Target, a cyanobacterial DUF6972 domain-containing protein: MSLENLARNDQRYIDRHLRGTQQMQRELSRTGSADVFVDEAMLRWVEQKLLQNVIFTGRVRGADQYGYLFNDVIGYRIDLKGSEIPLCYGELKIKDGRYHAIPRTKASY

Starting nanobody, numbered sequentially along the chain: DVQLQESGGGLVQAGGSLRLSCAASGSIDSLFSMGWWRQAPGKEREFVARIFNDGDAYLADSVKGRFTISIDSAENTLALQMNRLKPEDTAVYYCFASRGKQYWGQGTQVTVSS

Co-folded model of the target and the binder:
Amino acid sequence: MSLENLARNDQRYIDRHLRGTQQMQRELSRTGSADVFVDEAMLRWVEQKLLQNVIFTGRVRGADQYGYLFNDVIGYRIDLKGSEIPLCYGELKIKDGRYHAIPRTKASY
Amino acid sequence: DVQLQESGGGLVQAGGSLRLSCAASGSIDSLFSMGWWRQAPGKEREFVARIFNDGDAYLADSVKGRFTISIDSAENTLALQMNRLKPEDTAVYYCFASRGKQYWGQGTQVTVSS
Repeated sequence: MSLENLARNDQRYIDRHLRGTQQMQRELSRTGSADVFVDEAMLRWVEQKLLQNVIFTGRVRGADQYGYLFNDVIGYRIDLKGSEIPLCYGELKIKDGRYHAIPRTKASY
Repeated sequence: DVQLQESGGGLVQAGGSLRLSCAASGSIDSLFSMGWWRQAPGKEREFVARIFNDGDAYLADSVKGRFTISIDSAENTLALQMNRLKPEDTAVYYCFASRGKQYWGQGTQVTVSS
């Protein structure tokens, strides 16, 4: 997949997936959970791997989505009680020439 | 399970260099990633660097350009080369590794005197 001319999304979309940010806290409050990478290095590494080695999984709300199941924990889902569930699925969301990476559970059917 | 042992810590003058090593049980090529976190007295642990099994490495902004993370194949160890050290780099440095779980070493003290 060639993704020339893509740019990283606005920082607020990236920060939502980093522990301790205002964006993460707002997502937790709004939806009851937040999906975060284990650290900033994992976010950047997964982002690059998805840009280079993605499998198209579909389009949702006008955004192309590409995903990959990693063979290790890349992130956690945090709930309002502070419980954390490990995440191994990485997704690159692309809309209007902009991308960002999201850690997720396995795709639901 | 992976056992990790850090070495190479010590006292160094500001501007100096130090090389930390982390020995792992078994082959480090089987790990997903390895890295370093540090903790200064009274502070929370701080991410320093992570290297992935494809050789890609990422460093915290506070150490970028001064520290290098690498695999030492001859020693089967992870290394952290620390150059142009500052008093603010003083901390216990912890090696970590990931393979399904995260594994941590016991830590090695680095002290940078002004």

The site on the target combines helical residues (Ala41, Met42, Arg44, Trp45, Lys49), loop residues (Val38, Asp39, Phe70, Asp72, Val73) and strand residues (Ile74, Tyr76, Pro86). All structures and binding effects here are computed predictions, not laboratory measurements. Each design is compared with the baseline, the best so far, and only improvements carry forward.

## Tyr58Asp + Gly100Asn

The nanobody's Tyr58, in CDR2, rests against the target's Ala41, Arg44 and Trp45, while Gly100, in CDR3, hydrogen-bonds to Asp72 through its backbone. With both replaced, predicted binding is far weaker. The model cannot place the nanobody reliably. Losing the broad aromatic ring may matter, but either substitution could be responsible.

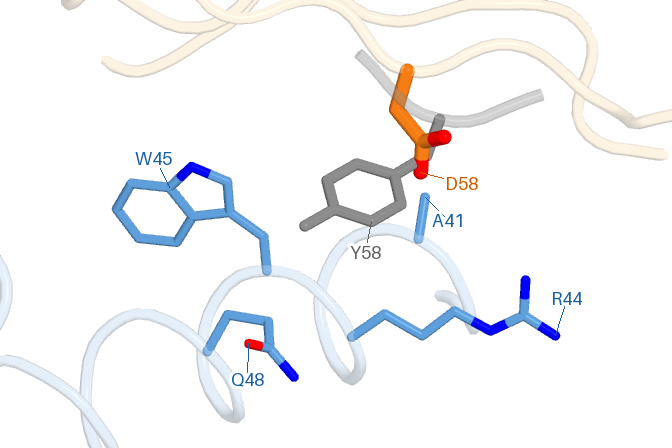
Tyr58Asp beside Ala41, Arg44 and Trp45, with the old side chain gray, the new one orange and target residues blue. Dashes in these pictures mark polar contacts in a single prediction; some don't hold up in repeat predictions, and the text doesn't count them.

## Phe32Leu + Asp54His

Phe32, in CDR1, contacts the target's Met42, Trp45 and Asp72. Asp54, in CDR2, lies against Trp45, hydrogen-bonds to it and forms a salt bridge with Lys49. The design is much less likely to bind, by the model. No dependable complex emerges, perhaps because histidine lacks the negative charge that pairs with Lys49.

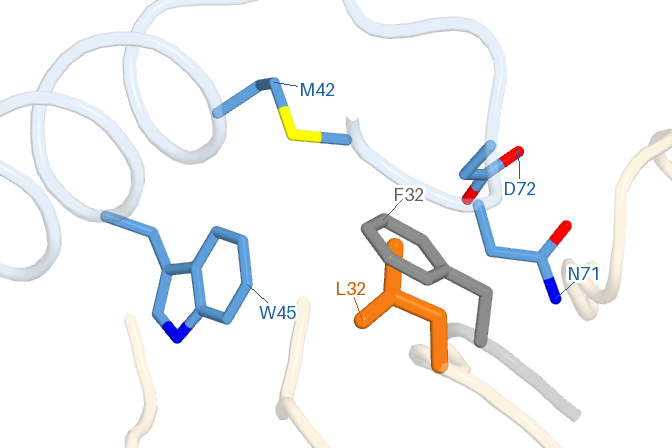
Phe32Leu near the target's Met42, Trp45 and Asp72.

## Gln102Glu

Gln102, in CDR3, has no consistent contact with the target. Glutamate makes a better predicted binder and joins the baseline. It only grazes the target's Val38, but the backbone of the nanobody's Arg99 gains a hydrogen bond to Asp72, so the benefit may come from how the loop settles.

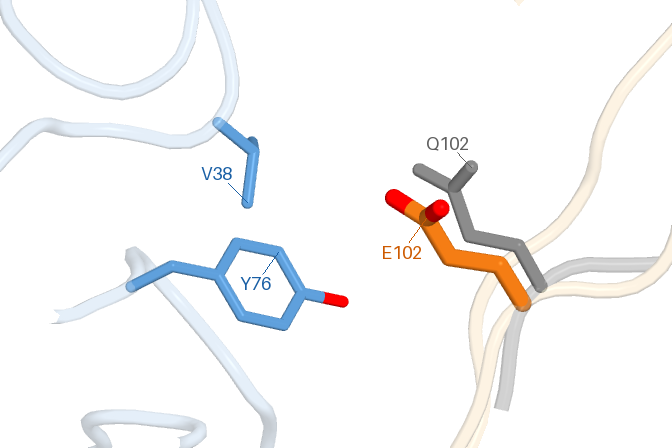
Gln102Glu with the target's Val38 and Tyr76.

## Ser98Ile + Gly100Ser

Ser98 and the backbone of Gly100 both hydrogen-bond to the target's Asp72. Predicted binding is stronger with this pair, and both substitutions are kept.

Ile98 nestles against Val38, Met42 and Val73, while Ser100 only brushes the target. Arg99 trades its Asp72 bond for a backbone-to-backbone bond with Val73, Phe32 reaches Ile74, and Glu102 hydrogen-bonds to Tyr76. Covering a hydrophobic patch plausibly outweighs the lost polar bonds, though neither substitution is tested alone.

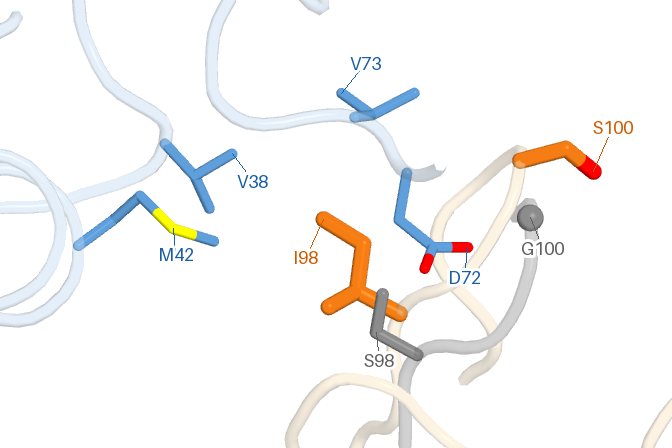
Ser98Ile + Gly100Ser among the target's Val38, Met42, Asp72 and Val73.

## Phe96Lys

Phe96, at the base of CDR3, sits just within reach of the target's Asp39. Lysine here is far inferior by the score. It forms no salt bridge with Asp39. Ser100 gains a backbone bond to Asp72, but Ile98 and Arg99 lose Val73, and framework Phe47 loses Asp39, suggesting a disturbed fit.

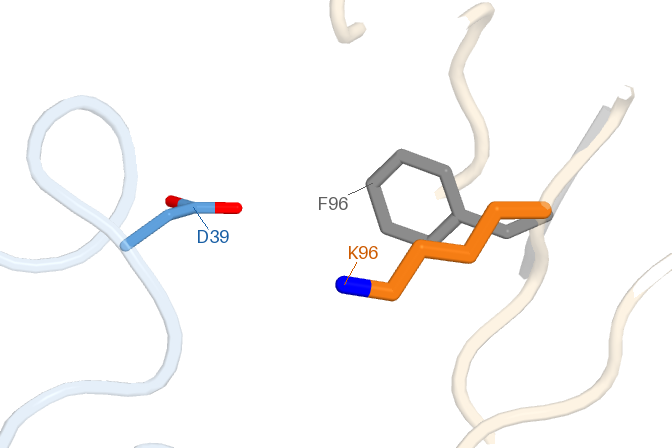
Phe96Lys next to the target's Asp39.

## Arg99Ser

Arg99 holds the target's Val73 through a bond between their backbones. The serine version is a poorer predicted binder. That bond survives, so the contacts leave the loss unexplained. A positive charge near Asp72 may be useful.

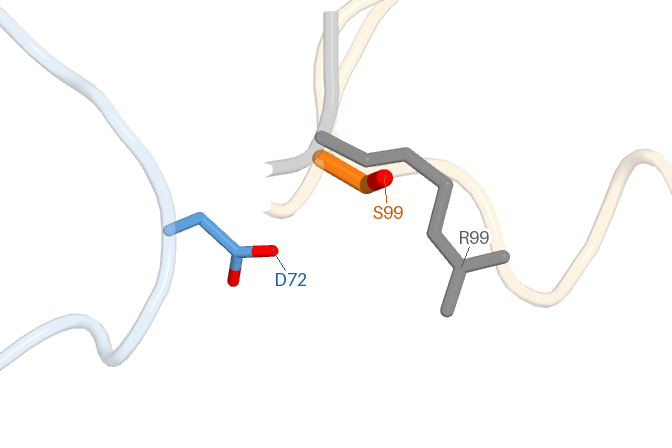
Arg99Ser with the target's Asp72.

## Arg50Lys

Arg50, in CDR2, forms a salt bridge with the target's Asp39 and leans on Ala41. With lysine, predicted binding weakens. Both interactions persist, but Phe47 slips off Asp39. Arginine's longer reach and flat, charged tip may position this region better.

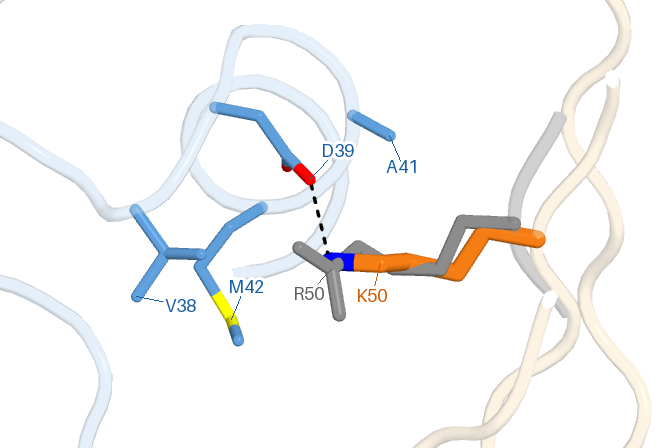
Arg50Lys facing the target's Asp39 and Ala41.

## Asp54Ala + Asp56Thr

Asp54 engages the target's Trp45 and Lys49. Its CDR2 neighbor Asp56, which also pairs with Lys49 in the starting design, rests only on Trp45 in this baseline. The model finds the new design much less likely to bind. Thr56 still meets Trp45 and Glu102 settles against Tyr76, but Ala54 loses its hold on the target. The missing hydrogen bond and salt bridge are the likeliest cause.

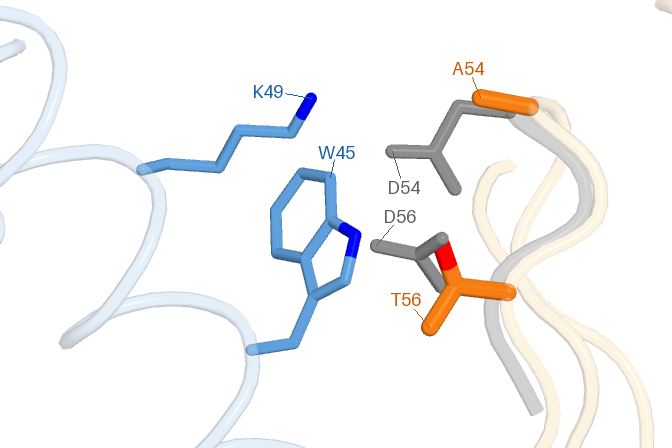
Asp54Ala + Asp56Thr beside the target's Trp45 and Lys49.

## Phe52Tyr + Asp56Glu

Phe52, in CDR2, covers the target's Ala41, Met42 and Trp45, and Asp56 borders Trp45. These conservative substitutions give a far poorer predicted binder. Its placement is uncertain. A tyrosine hydroxyl may fit badly on this hydrophobic surface, although Glu56 could contribute.

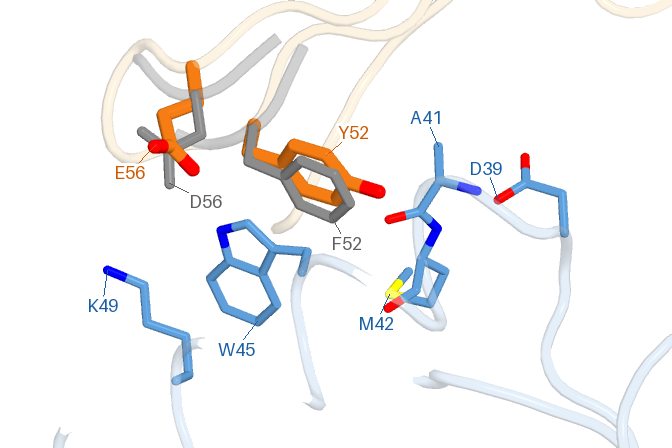
Phe52Tyr + Asp56Glu near the target's Ala41, Met42, Trp45 and Lys49.

## Asp54Arg + Asp56Glu

Both aspartates touch the target's Trp45, and Asp54 also bonds to it and to Lys49. Predicted binding falls sharply. Glu56 keeps Trp45 and picks up a Lys49 salt bridge, but Arg54 makes no lasting contact and Phe52 loses Ala41. An acid at 56 apparently cannot make up for reversing the charge at 54.

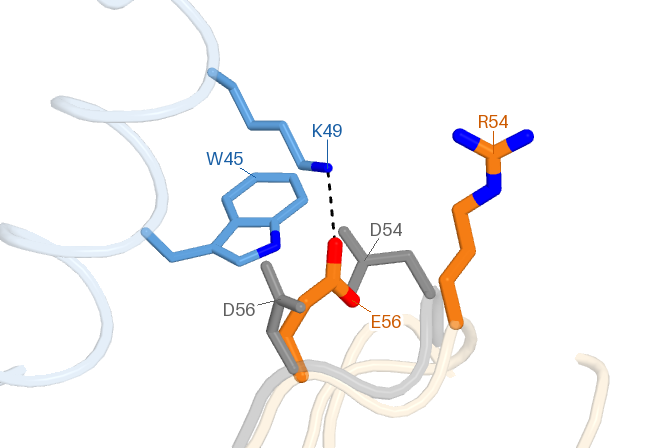
Asp54Arg + Asp56Glu with the target's Trp45 and Lys49.

## Arg50Ser + Asp56Asn

Arg50 engages the target's Asp39 and Ala41, while Asp56 lies against Trp45. By the score, this design is greatly inferior. The model settles on no convincing arrangement. Serine is short and uncharged, so the loss of the Asp39 salt bridge is a reasonable suspect.

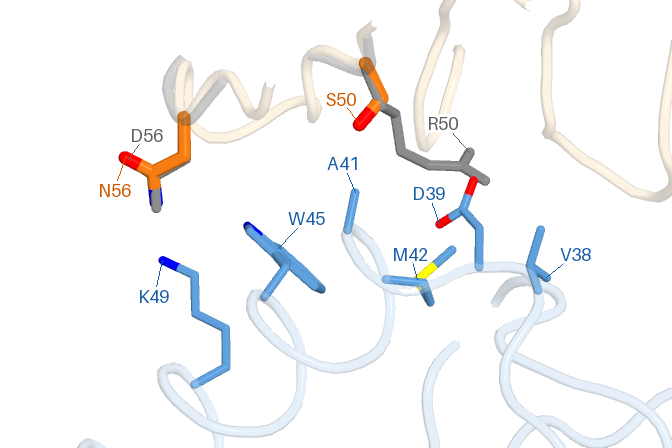
Arg50Ser + Asp56Asn laid onto the baseline's pose, near the target's Asp39, Ala41 and Trp45.

## Tyr58Trp

Tyr58 spans the target's Ala41, Arg44 and Trp45. Tryptophan leaves the nanobody less likely to bind, by the model. It retains Ala41 and Arg44 but loses Trp45, so the larger ring seems to match the helix less well.

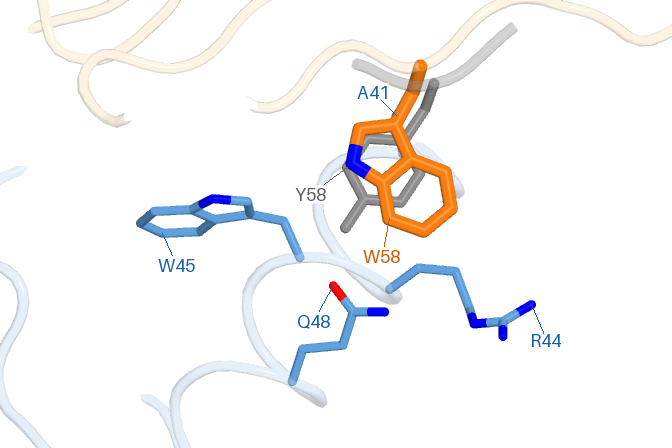
Tyr58Trp against the target's Ala41, Arg44 and Trp45.

## Phe32Leu + Ser33Ala

Phe32 contacts the target's Met42, Trp45, Asp72 and Ile74, and Ser33 skims Met42. Predicted binding is much weaker. There is no trustworthy pose to explain why. Serine's hydroxyl might support CDR1, but the two substitutions cannot be separated here.

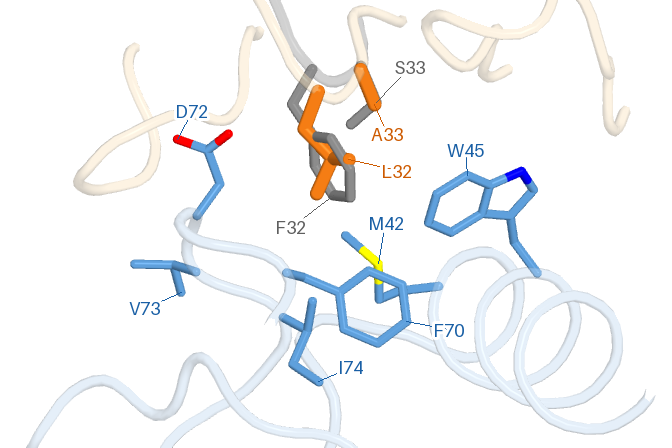
Phe32Leu + Ser33Ala near the target's Met42, Trp45, Asp72 and Ile74.

## Ser33Tyr + Tyr58Trp

Ser33 lightly touches the target's Met42, and Tyr58 lies along Ala41, Arg44 and Trp45. The result is a much poorer predicted binder. It has no well-defined pose. Trp58 alone costs less, suggesting that tyrosine at 33 adds to the damage, possibly through crowding.

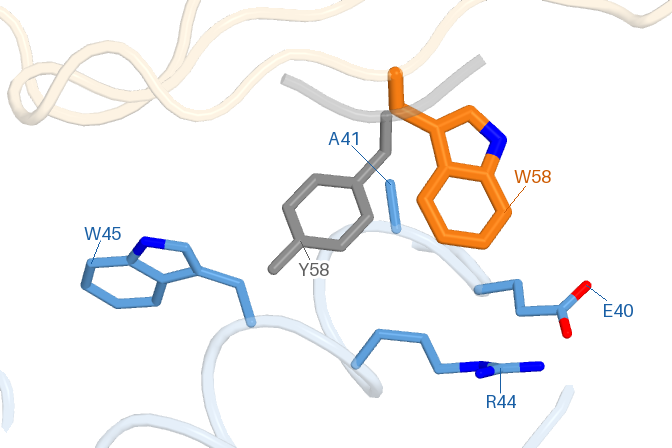
Tyr58Trp with the target's Glu40, Ala41, Arg44 and Trp45.

## Phe52Asn

Phe52 presents its ring to the target's Ala41, Met42 and Trp45. Asparagine makes binding far less likely, by the model. The nanobody can no longer be positioned with confidence, probably because a small polar amide is a poor cover for this hydrophobic patch.

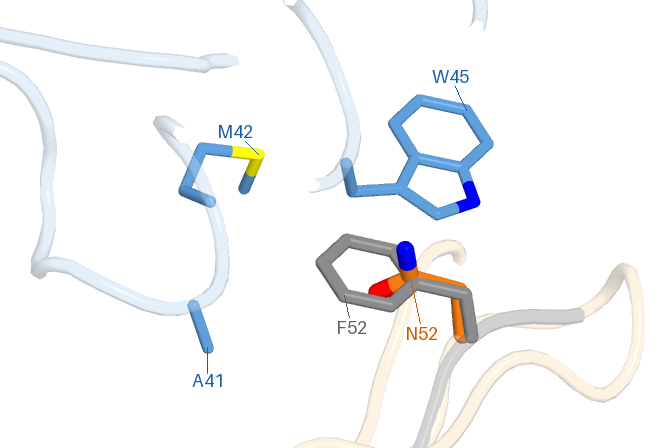
Phe52Asn laid onto the baseline's pose, by the target's Ala41, Met42 and Trp45.

## Phe52Met

The same ring, on Ala41, Met42 and Trp45, gives way to a flexible hydrophobic chain. Predicted binding drops steeply. Met52 keeps Met42 and Trp45 but misses Ala41, and Tyr58 loses Arg44. Phenylalanine's shape appears to matter as well as its hydrophobicity.

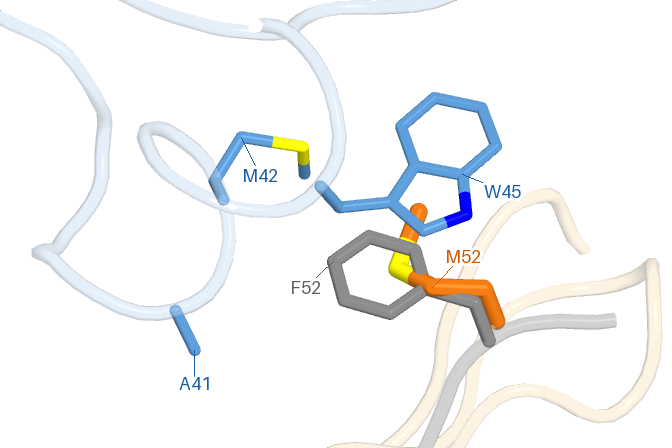
Phe52Met beside the target's Ala41, Met42 and Trp45.

## Phe32Leu + Asp56Asn

Phe32 sits among the target's Met42, Trp45, Asp72 and Ile74, with Asp56 against Trp45. This design is superior by the score and becomes the baseline.

Leu32 gives up Ile74 but keeps the others and adds a backbone hydrogen bond to Asp72, while Asn56 has only faint contact with Trp45. Phe96 now rests on Val38, and Glu102 on Tyr76. The smaller leucine may let CDR1 sit closer, though the credit belongs to the pair. Their earlier poor showings probably reflect their partners, His54, Ala33 and Ser50.

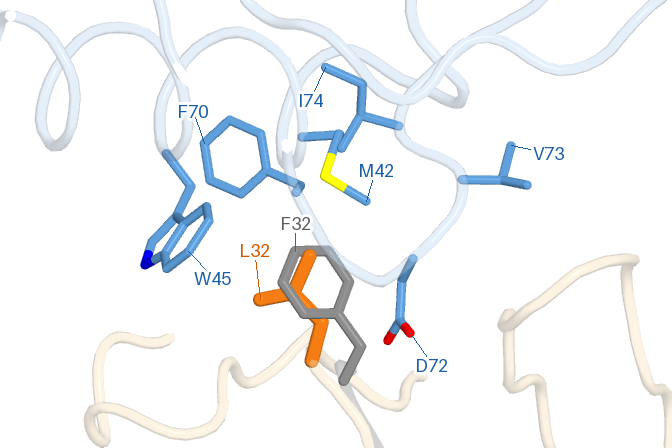
Phe32Leu among the target's Met42, Trp45, Phe70 and Asp72.

## Lys101Arg

Lys101, in CDR3, makes no regular contact with the target. Predicted binding is essentially unchanged with arginine, so lysine stays. Arginine is equally uninvolved and keeps the same charge, which likely explains the indifference.

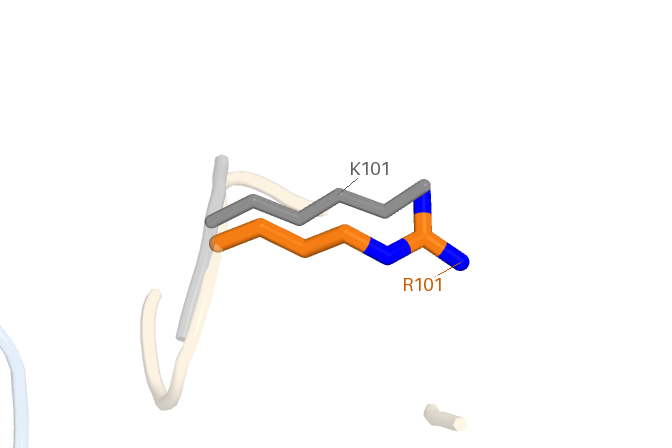
Lys101Arg, with no target residue close enough to draw.

## Phe96Glu

Phe96 rests on the target's Val38 in this baseline. Glutamate is more likely to bind, by the model, and is kept. The local contacts do not explain this: Glu96 lies near the like-charged Asp39, and Glu102 loses its hydrogen bond to Tyr76. With lysine faring badly on an earlier baseline, an indirect effect of charge on CDR3 is possible.

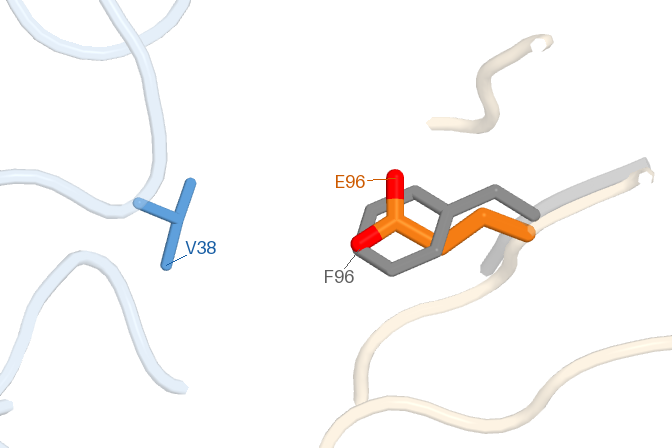
Phe96Glu near the target's Val38.

## The final design and the target's preferences

The best design overall: DVQLQESGGGLVQAGGSLRLSCAASGSIDSLLSMGWWRQAPGKEREFVARIFNDGNAYLADSVKGRFTISIDSAENTLALQMNRLKPEDTAVYYCEAIRSKEYWGQGTQVTVSS

It carries Phe32Leu + Asp56Asn + Phe96Glu + Ser98Ile + Gly100Ser + Gln102Glu. Its interface is confidently modelled, and its predicted binding is far stronger than the starting nanobody's.

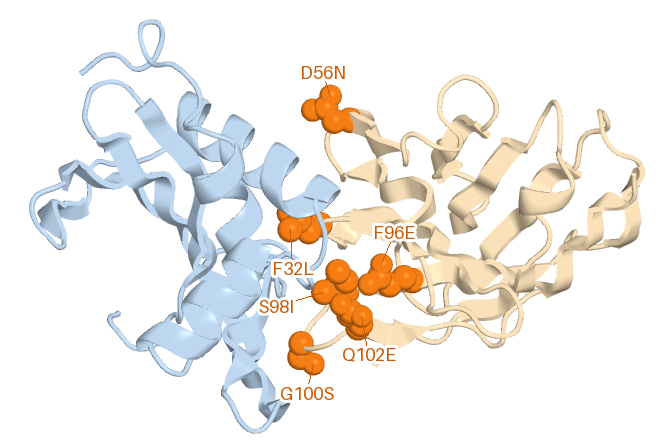
The final complex, with the target pale blue, the nanobody pale orange and the substituted side chains as orange spheres.

On the target's helix, the predictions favor phenylalanine at nanobody position 52 and tyrosine at 58, together covering Ala41, Met42, Arg44 and Trp45. Two charged anchors flank them: arginine at 50 for Asp39, and aspartate at 54 for Lys49 and Trp45. Position 56 does not need a charge.

On the target's loops, they favor hydrophobic side chains: isoleucine at 98 against Val38 and Val73, and leucine at 32 against Met42, Trp45, Phe70 and Asp72, each gained as part of a pair. Arg99 bonds to the Val73 backbone and, in the final design, forms a salt bridge with Asp72. Glutamate is preferred at 96 and 102, for less clear reasons.

The predictions argue against lysine at 96, serine at 99 and even close stand-ins at 50, 52 and 58. Replacing Ser33 or Asp54 also looks risky, although that evidence comes only from paired substitutions.